Student: The site on Csm2, a CRISPR system Cms protein from Syntrophobacterales, is mostly helical, with greasy side chains lying among acids and arginines. How does a nanobody cover the grease while accommodating the charges?

Target: MSKQSVKGPLDEHVETFKKELRRLDELTADRLVEIARVVGEDLKVRDIKLNQIRRFLDGVRKVEADLSRRDADFSRVRDKIVLLQPKLAYAAGRHSELRKFAEILEAAVRSGAEKEENFWKLLRFIEGVIAYHRFYGGKES

Starting nanobody: QVQLQESGGGLVQAGGSLRLSCAVSGIKFSLKFFYWYRQAPGKQRELVAIIVGPDHGRYADSAKGRFTISRDNTKNTVYLQMDNLKPEDTAVYYCNALYEINDYWGQGTQVTVSS

This is the structural model for those sequences.
């Protein structure tokens, strides 16, 4: 029995967005925000609740907290950024509607692990996704 | 520590205008996601507007064409210009910021629109 996938605005953009998000330091703020808008809308269209990616978001918060300390060293937190990837895989494994989101975020996480500037852009991207998911009527739980 | 302080609410007749302000402190750079919410008596709080970057505002259907969100970076202040006000716009209006993926809220300012 075949399973019908929900169509969403992300469907036509996965490969393009992955390429762009792999190079966070090359994205303008305007483009980063527009990608976040499309992803946030797609999460709402697929009826994704933010608690379905809670482990990933908590991991991001922990990295942000570590990098905000006065004695922060990016090389020490880089492994924690890389370890965000299993949290995305876990979410997509439990909720198949998250697979495209997880592919896109994996590209962004790889870029965010390369240097500190890219991590801050990754954080802003995730903030934008949360913001637009909320704007389009998405729920936390 | 991030702090948001709303002002500019009050009583206004239908058809009138108000400009709400949200003074923001404790945010250093690139915070780009500010929101106005409102909550009418007996109703759930609802999103009214979001501002992204210097000039990119998006609005709930109930606010489109009448409300404008804006930001003055030299004053660290976010605004909501409300025109052609209707009695159904009566609510407490809240400023909200998403910063480092955490939400920060102001105390709210009352807007009352009389018919």
């Amino acid at each position: 029995m075949s399973k019908q996938s929900v169509k969403g605005p992300l469907d036509e953009h996965v490969e393009t967005f992955k390429k762009e998000l792999r190079r966070l330091d090359e994205l303008t703020a305007d483009r980063l925000v527009e990608i976040a808008r499309v992803v946030g809308e797609d999460l709402k269209v697929r009826d994704i609740k933010l608690n379905q990616i809670r482990r990933f978001l908590d991991g991001v918060r922990k990295v942000e907290a570590d990098l905000s300390r006065r004695d922060a060293d990016f090389s020490r937190v880089r492994d924690k950024i890389v370890l965000l990837q299993p949290k995305l895989a876990y979410a997509a494994g439990r909720h198949s509607e998250l697979r495209k989101f997880a592919e896109i975020l994996e590209a962004a996480v790889r870029s965010g692990a390369e240097k500190e500037e890219n991590f801050w852009k990754l954080l802003r991207f995730i903030e934008g996704v949360i913001a637009y998911h909320r704007f389009y009527g998405g729920k936390e739980s | 520590q991030v702090q948001l302080q709303e002002s500019g609410g009050g009583l206004v007749q239908a058809g009138g205008s108000l400009r709400l302000s949200c003074a923001v402190s404790g945010i250093k750079f690139s915070l780009k996601f500010f929101y106005w919410y409102r909550q009418a008596p007996g109703k759930q709080r609802e999103l009214v507007a979001i501002i992204v970057g210097p000039d990119h505002g998006r609005y709930a259907d109930s606010a489109k064409g009448r409300f404008t969100i804006s930001r003055d970076n030299t004053k660290n202040t976010v605004y909501l210009q409300m025109d052609n006000l209707k009695p159904e716009d009566t609510a407490v209006y809240y400023c909200n910021a998403l910063y480092e993926i955490n939400d920060y809220w102001g105390q709210g300012t009352q807007v009352t629109v009389s018919s």

Tutor: We can compare substitutions, numbering each chain sequentially rather than by an antibody scheme. All structures and binding effects here are computed, not measured, and may be mistaken.

Student: Categorise L31R in the binder's CDR1: affinity-enhancing, affinity-reducing or affinity-neutral?

Tutor: Predicted to be strongly affinity-reducing. L31 has no stable target contact, and the variant cannot be placed confidently, so contacts don't explain the loss.

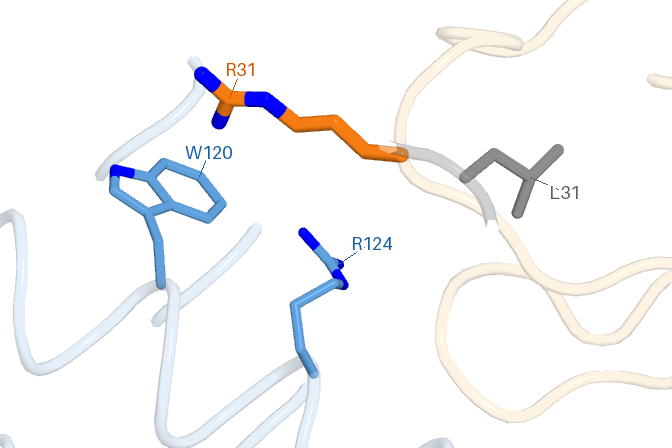
L31R near target W120 and R124, with the old side chain gray, the new one orange and target residues blue. Dashes in these pictures mark polar contacts in a single prediction; the description keeps to bonds found in a majority of the models.

Student: Does binding get worse or better with R58A+E100L+D103Q?

Tutor: Worse, the prediction says, with no reliable pose. Binder R58 and E100 sit near like charges, but the substitutions also remove R58's packing on target Y132 and F135, and D103's salt bridge to target R134. Those losses may outweigh any relief.

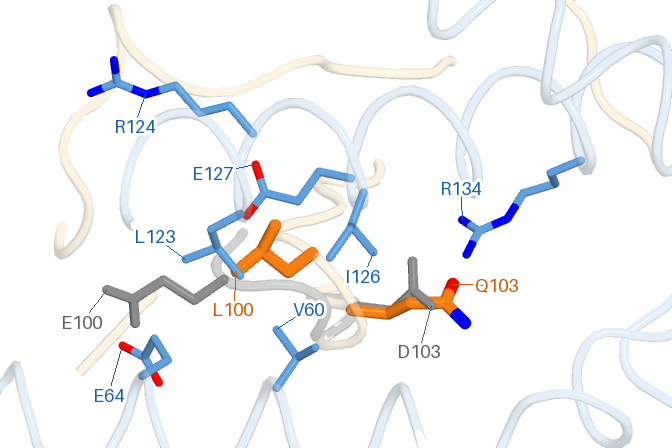
E100L and D103Q, overlaid on the earlier pose, near target E64, L123 and R134.

Student: Does Y35D+N96D+D103W weaken or strengthen binding?

Tutor: It is predicted to weaken it. All these binder positions meet target R134: Y35 by packing, N96 by hydrogen bonding and D103 by charge. New aspartates nearby apparently cannot compensate, though the placement is uncertain.

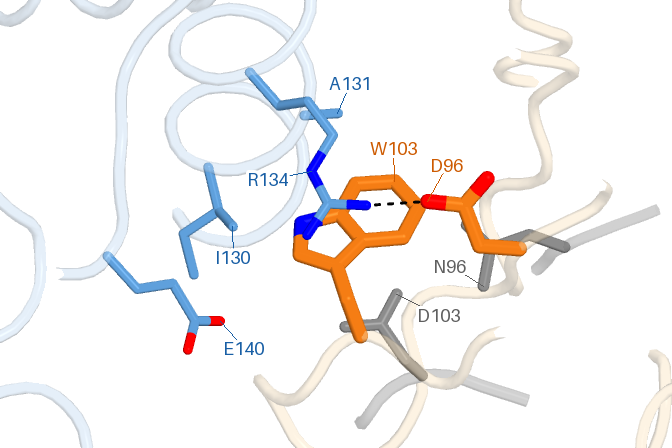
D103W and N96D near target I130, R134 and E140.

Student: Does D103Q alone show enhanced affinity over the running best?

Tutor: No, predicted affinity is greatly diminished, and no convincing pose emerges. Glutamine can hydrogen-bond but lacks aspartate's charge, which suggests that the salt bridge to target R134 matters.

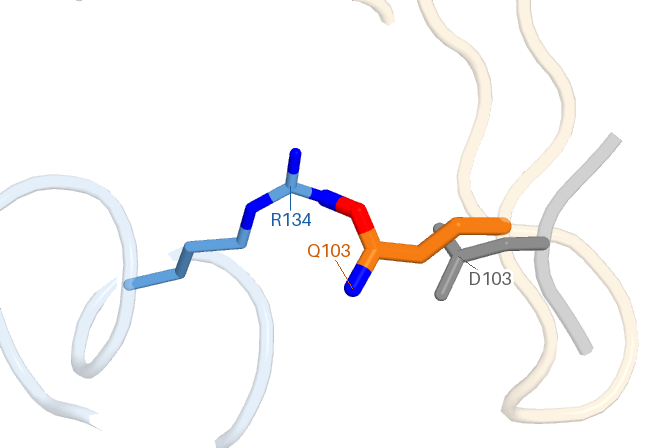
D103Q beside target R134.

Student: If R58A+L98E+D103Q were the only difference, would binding remain the same?

Tutor: No, it is expected to fall sharply, with the pose unresolved. Binder L98 packs against target E127 and I130, but we cannot blame its replacement, since D103Q is costly by itself.

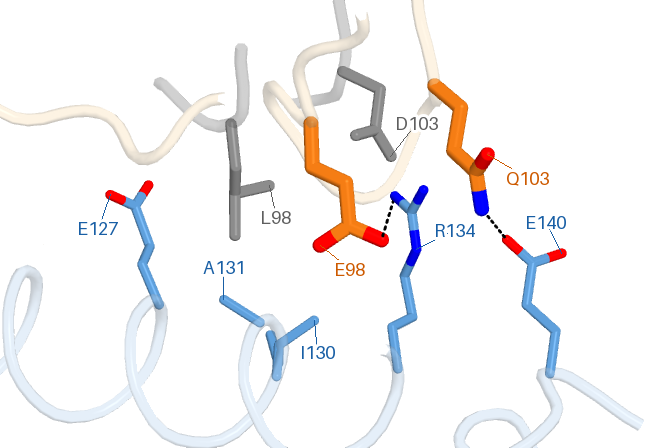
L98E and D103Q near target E127, I130 and R134.

Student: Up, down or flat: binding after F33L+Y35N+Y99W?

Tutor: Far down, as modelled, without a dependable pose. The CDR1 rings F33 and Y35 cover target A131, with F33 also over G128. Such small residues expose a shallow surface that suits rings, so losing both may hurt, although Y99W changes too.

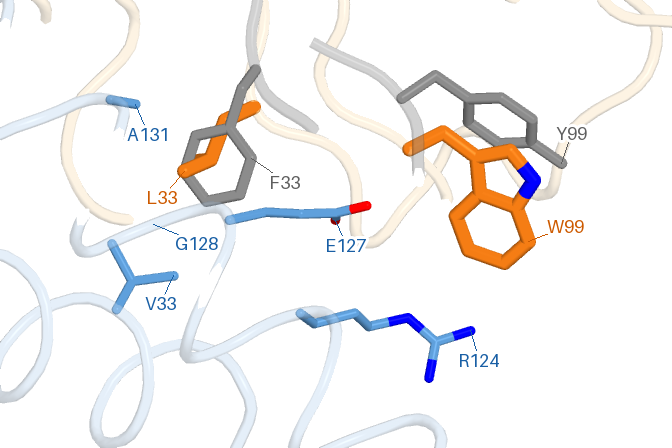
F33L and Y99W near target E127, G128 and A131.

Student: How would you categorise Y99F+E100F+I101A?

Tutor: Strongly affinity-reducing in the prediction, and the docking is uncertain. In CDR3, I101 nestles against target V60, R61, E127 and I130. Alanine would probably underfill that space, but its effect isn't isolated.

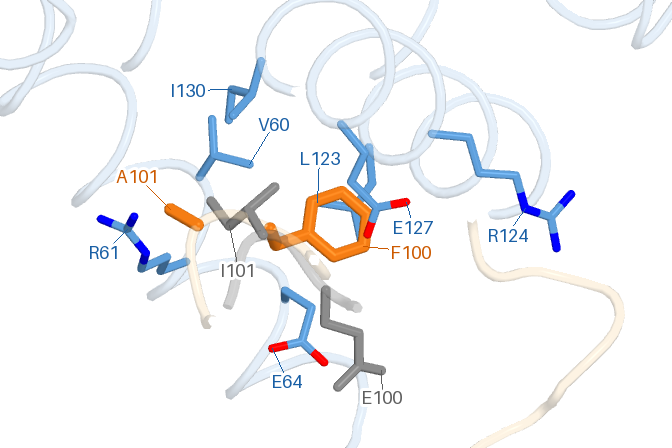
E100F and I101A, overlaid on the earlier pose, near target V60, R61, E64 and I130.

Student: Is binding worse or better with Y99Q?

Tutor: Much worse, by prediction, with no trustworthy pose. Binder Y99 only grazes target E127, so its contacts offer little explanation. Perhaps the ring supports the loop's shape.

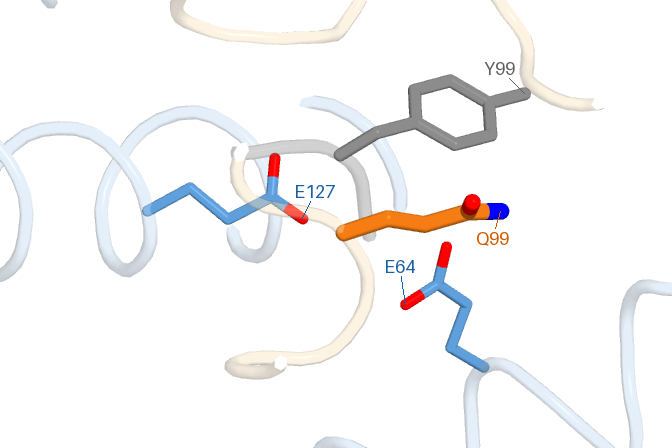
Y99Q near target E64 and E127.

Student: Does F33S+R58K+D103T weaken or strengthen binding?

Tutor: It weakens computed binding greatly and leaves the pose in doubt. The binder gives up its ring over target G128, its arginine against Y132 and F135, and its acid beside R134. Any of these could contribute.

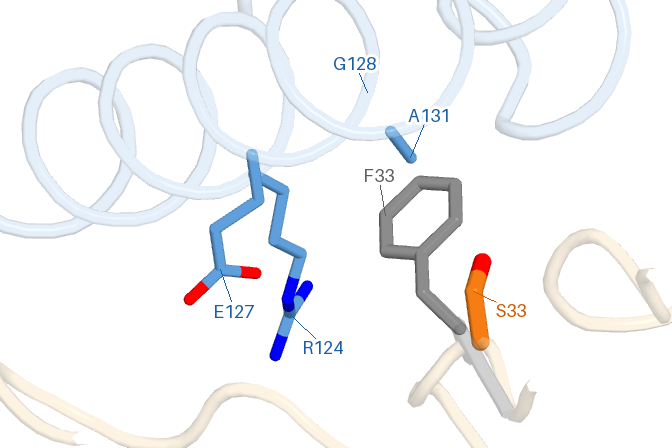
F33S, overlaid on the earlier pose, near target E127, G128 and A131.

Student: Does K32L+L98I+I101V enhance affinity?

Tutor: No, it is predicted to be much diminished, with no secure placement. Binder K32 has no lasting contact, while L98 and I101 both touch target I130. Altered branching and shorter reach might spoil that fit despite similar greasiness.

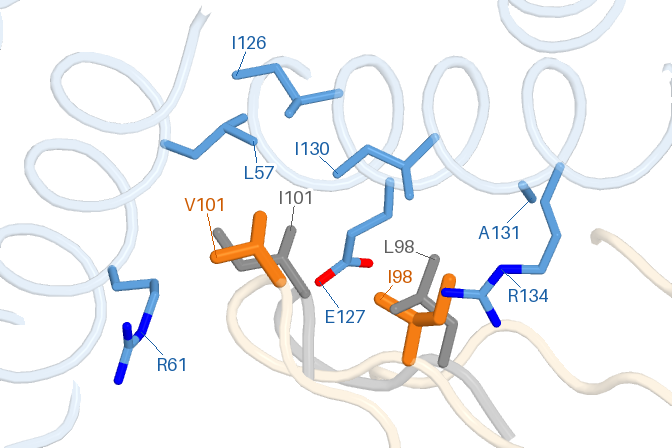
I101V and L98I near target R61, E127 and I130.

Student: With only V52I, would binding remain the same?

Tutor: No, modelled binding decreases. In CDR2, V52 packs on target V33 and Y132, whereas isoleucine meets Y132 and F135. Binder I50 also loses target A131, so the extra bulk may disturb neighbouring packing.

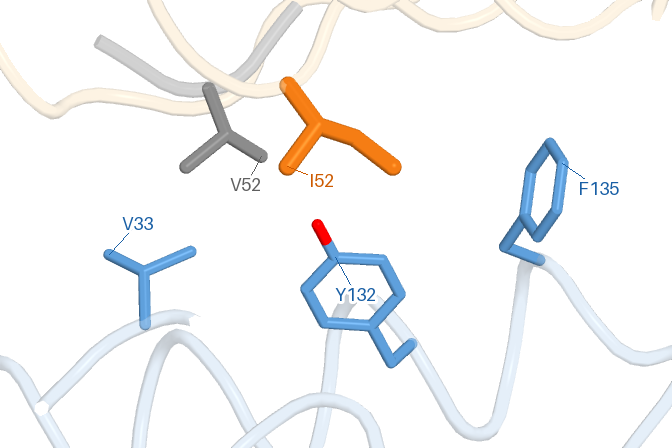
V52I near target V33, Y132 and F135.

Student: Up, down or flat after D103I?

Tutor: Steeply down in the prediction, with no credible pose. Isoleucine cannot form a salt bridge with target R134. Like glutamine, it points to a need for the acid. The starting design remains the running best.

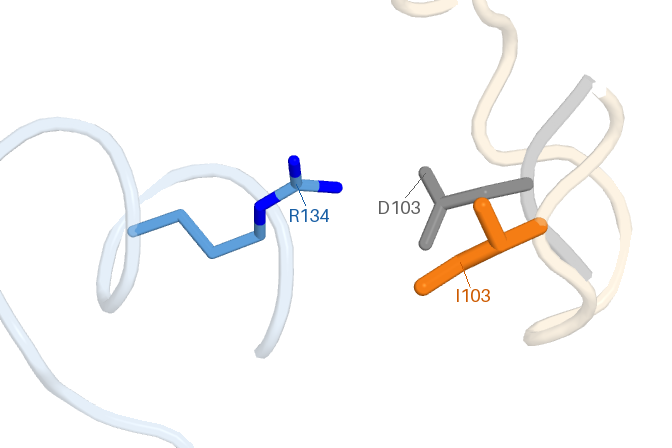
D103I beside target R134.

Student: Which category fits L31R+E100L+I101L?

Tutor: Predicted affinity-enhancing, and it becomes the running best. The pose shifts, and binder R31 now packs on target W120. E100 lay against target L123 and the like-charged E64, whereas L100 rests on R61. Position 101 moves from around target V60 and I130 to L50, R54, L57 and E140. Binder Y37 also gains a hydrogen bond to target R134.

Removing a repulsion and reaching more hydrophobic surface plausibly help, but no substitution earns the credit alone. L31R by itself fares badly, so context evidently matters.

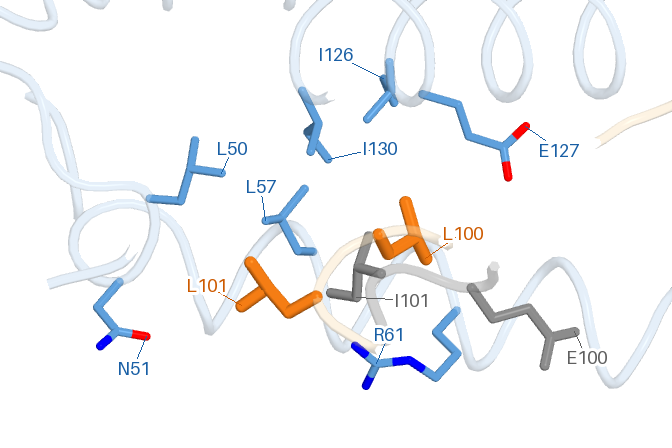
I101L and E100L near target L50, L57 and R61, with the earlier binder overlaid on the variant's pose.

Student: Does binding get worse or better with Y99K+L100Y+L101I?

Tutor: Worse, most likely, in the model. Binder Y100 packs broadly, including on target L57, V60 and I126. But K99 loses tyrosine's hydrogen bond to target E64, and I101 merely brushes the surface, giving up leucine's patch around target L50 and L57. Gains at one position may cost its neighbours their fit.

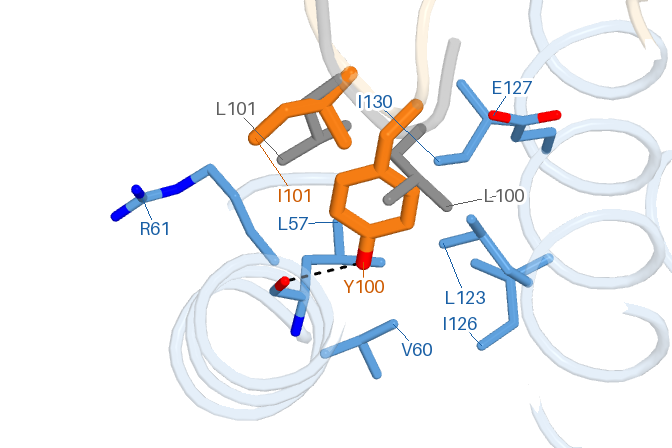
L100Y and L101I near target L57, V60 and I126, with the earlier binder overlaid on the variant's pose.

Student: Does L98E weaken or strengthen binding?

Tutor: It strengthens predicted binding and joins the running best. Like leucine, binder E98 packs on target I130 and R134. Its acid may suit that arginine, but no salt bridge appears, and target E127 is a nearby like charge. Elsewhere, binder K28 gains a hydrogen bond to target S68, and binder R58 no longer lies close to target R37, though Y35 loses its hydrogen bond to the backbone of target A131. The benefit may be partly indirect.

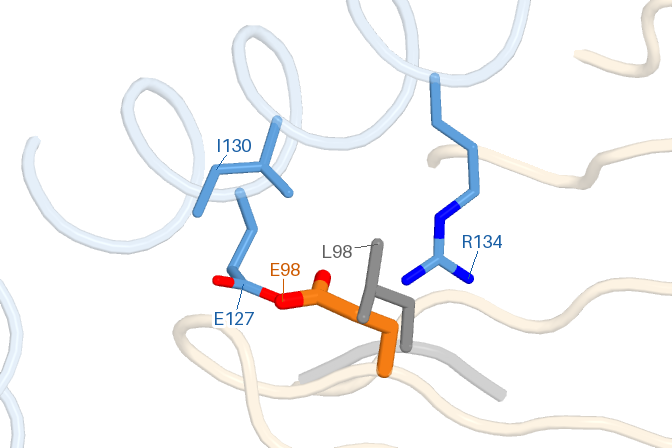
L98E near target E127, I130 and R134.

Student: Does K28N+E98Y+Y99K show enhanced affinity over the running best?

Tutor: No, computed affinity is greatly diminished. Binder Y98 keeps the packing on target I130 and R134, and K99 forms salt bridges with target E64 and E127. However, tyrosine's packing at 99 on target R61 and L123 disappears, N28 loses target S68, and binder R31 loses its bonds to E64 and S68. Lysine may be competing with R31 for E64, so new salt bridges need not be a net gain.

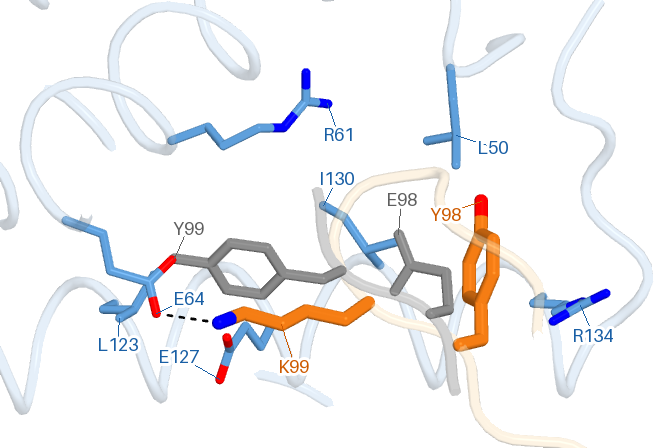
Y99K and E98Y near target E64, E127 and R134.

Student: Which design comes out best overall?

Tutor: The one carrying L31R+L98E+E100L+I101L. It is predicted to bind far better than the start, with moderate confidence in its interface.

Final nanobody: QVQLQESGGGLVQAGGSLRLSCAVSGIKFSRKFFYWYRQAPGKQRELVAIIVGPDHGRYADSAKGRFTISRDNTKNTVYLQMDNLKPEDTAVYYCNAEYLLNDYWGQGTQVTVSS

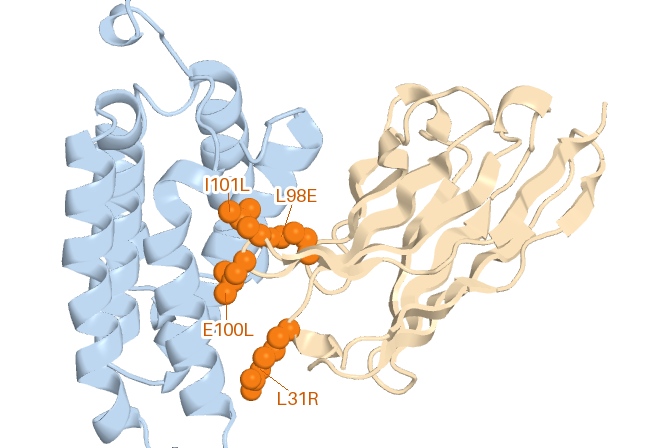
The final complex, with the target pale blue, the binder pale orange and side chains differing from the start as orange spheres.

Student: What does this target want from a binder?

Tutor: The predictions favor an acid at binder 103 facing target R134, supported by N96 and Y35, with glutamate at 98 in the shifted pose. They favor leucines at 100 and 101, together covering target L50, L57, V60 and L123. Tyrosine at 99 and, alongside those leucines, arginine at 31 engage target E64. The best design also keeps F33 over target G128, and I50, V52 and R58 against the aromatic patch of Y132 and F135.

They disfavor neutralising 103, trading the ring at 99 for glutamine, enlarging 52 to isoleucine, and adding R31 to the starting design alone. Lysine at 99 and a smaller residue at 101 also look unpromising, although that evidence comes only from combined substitutions.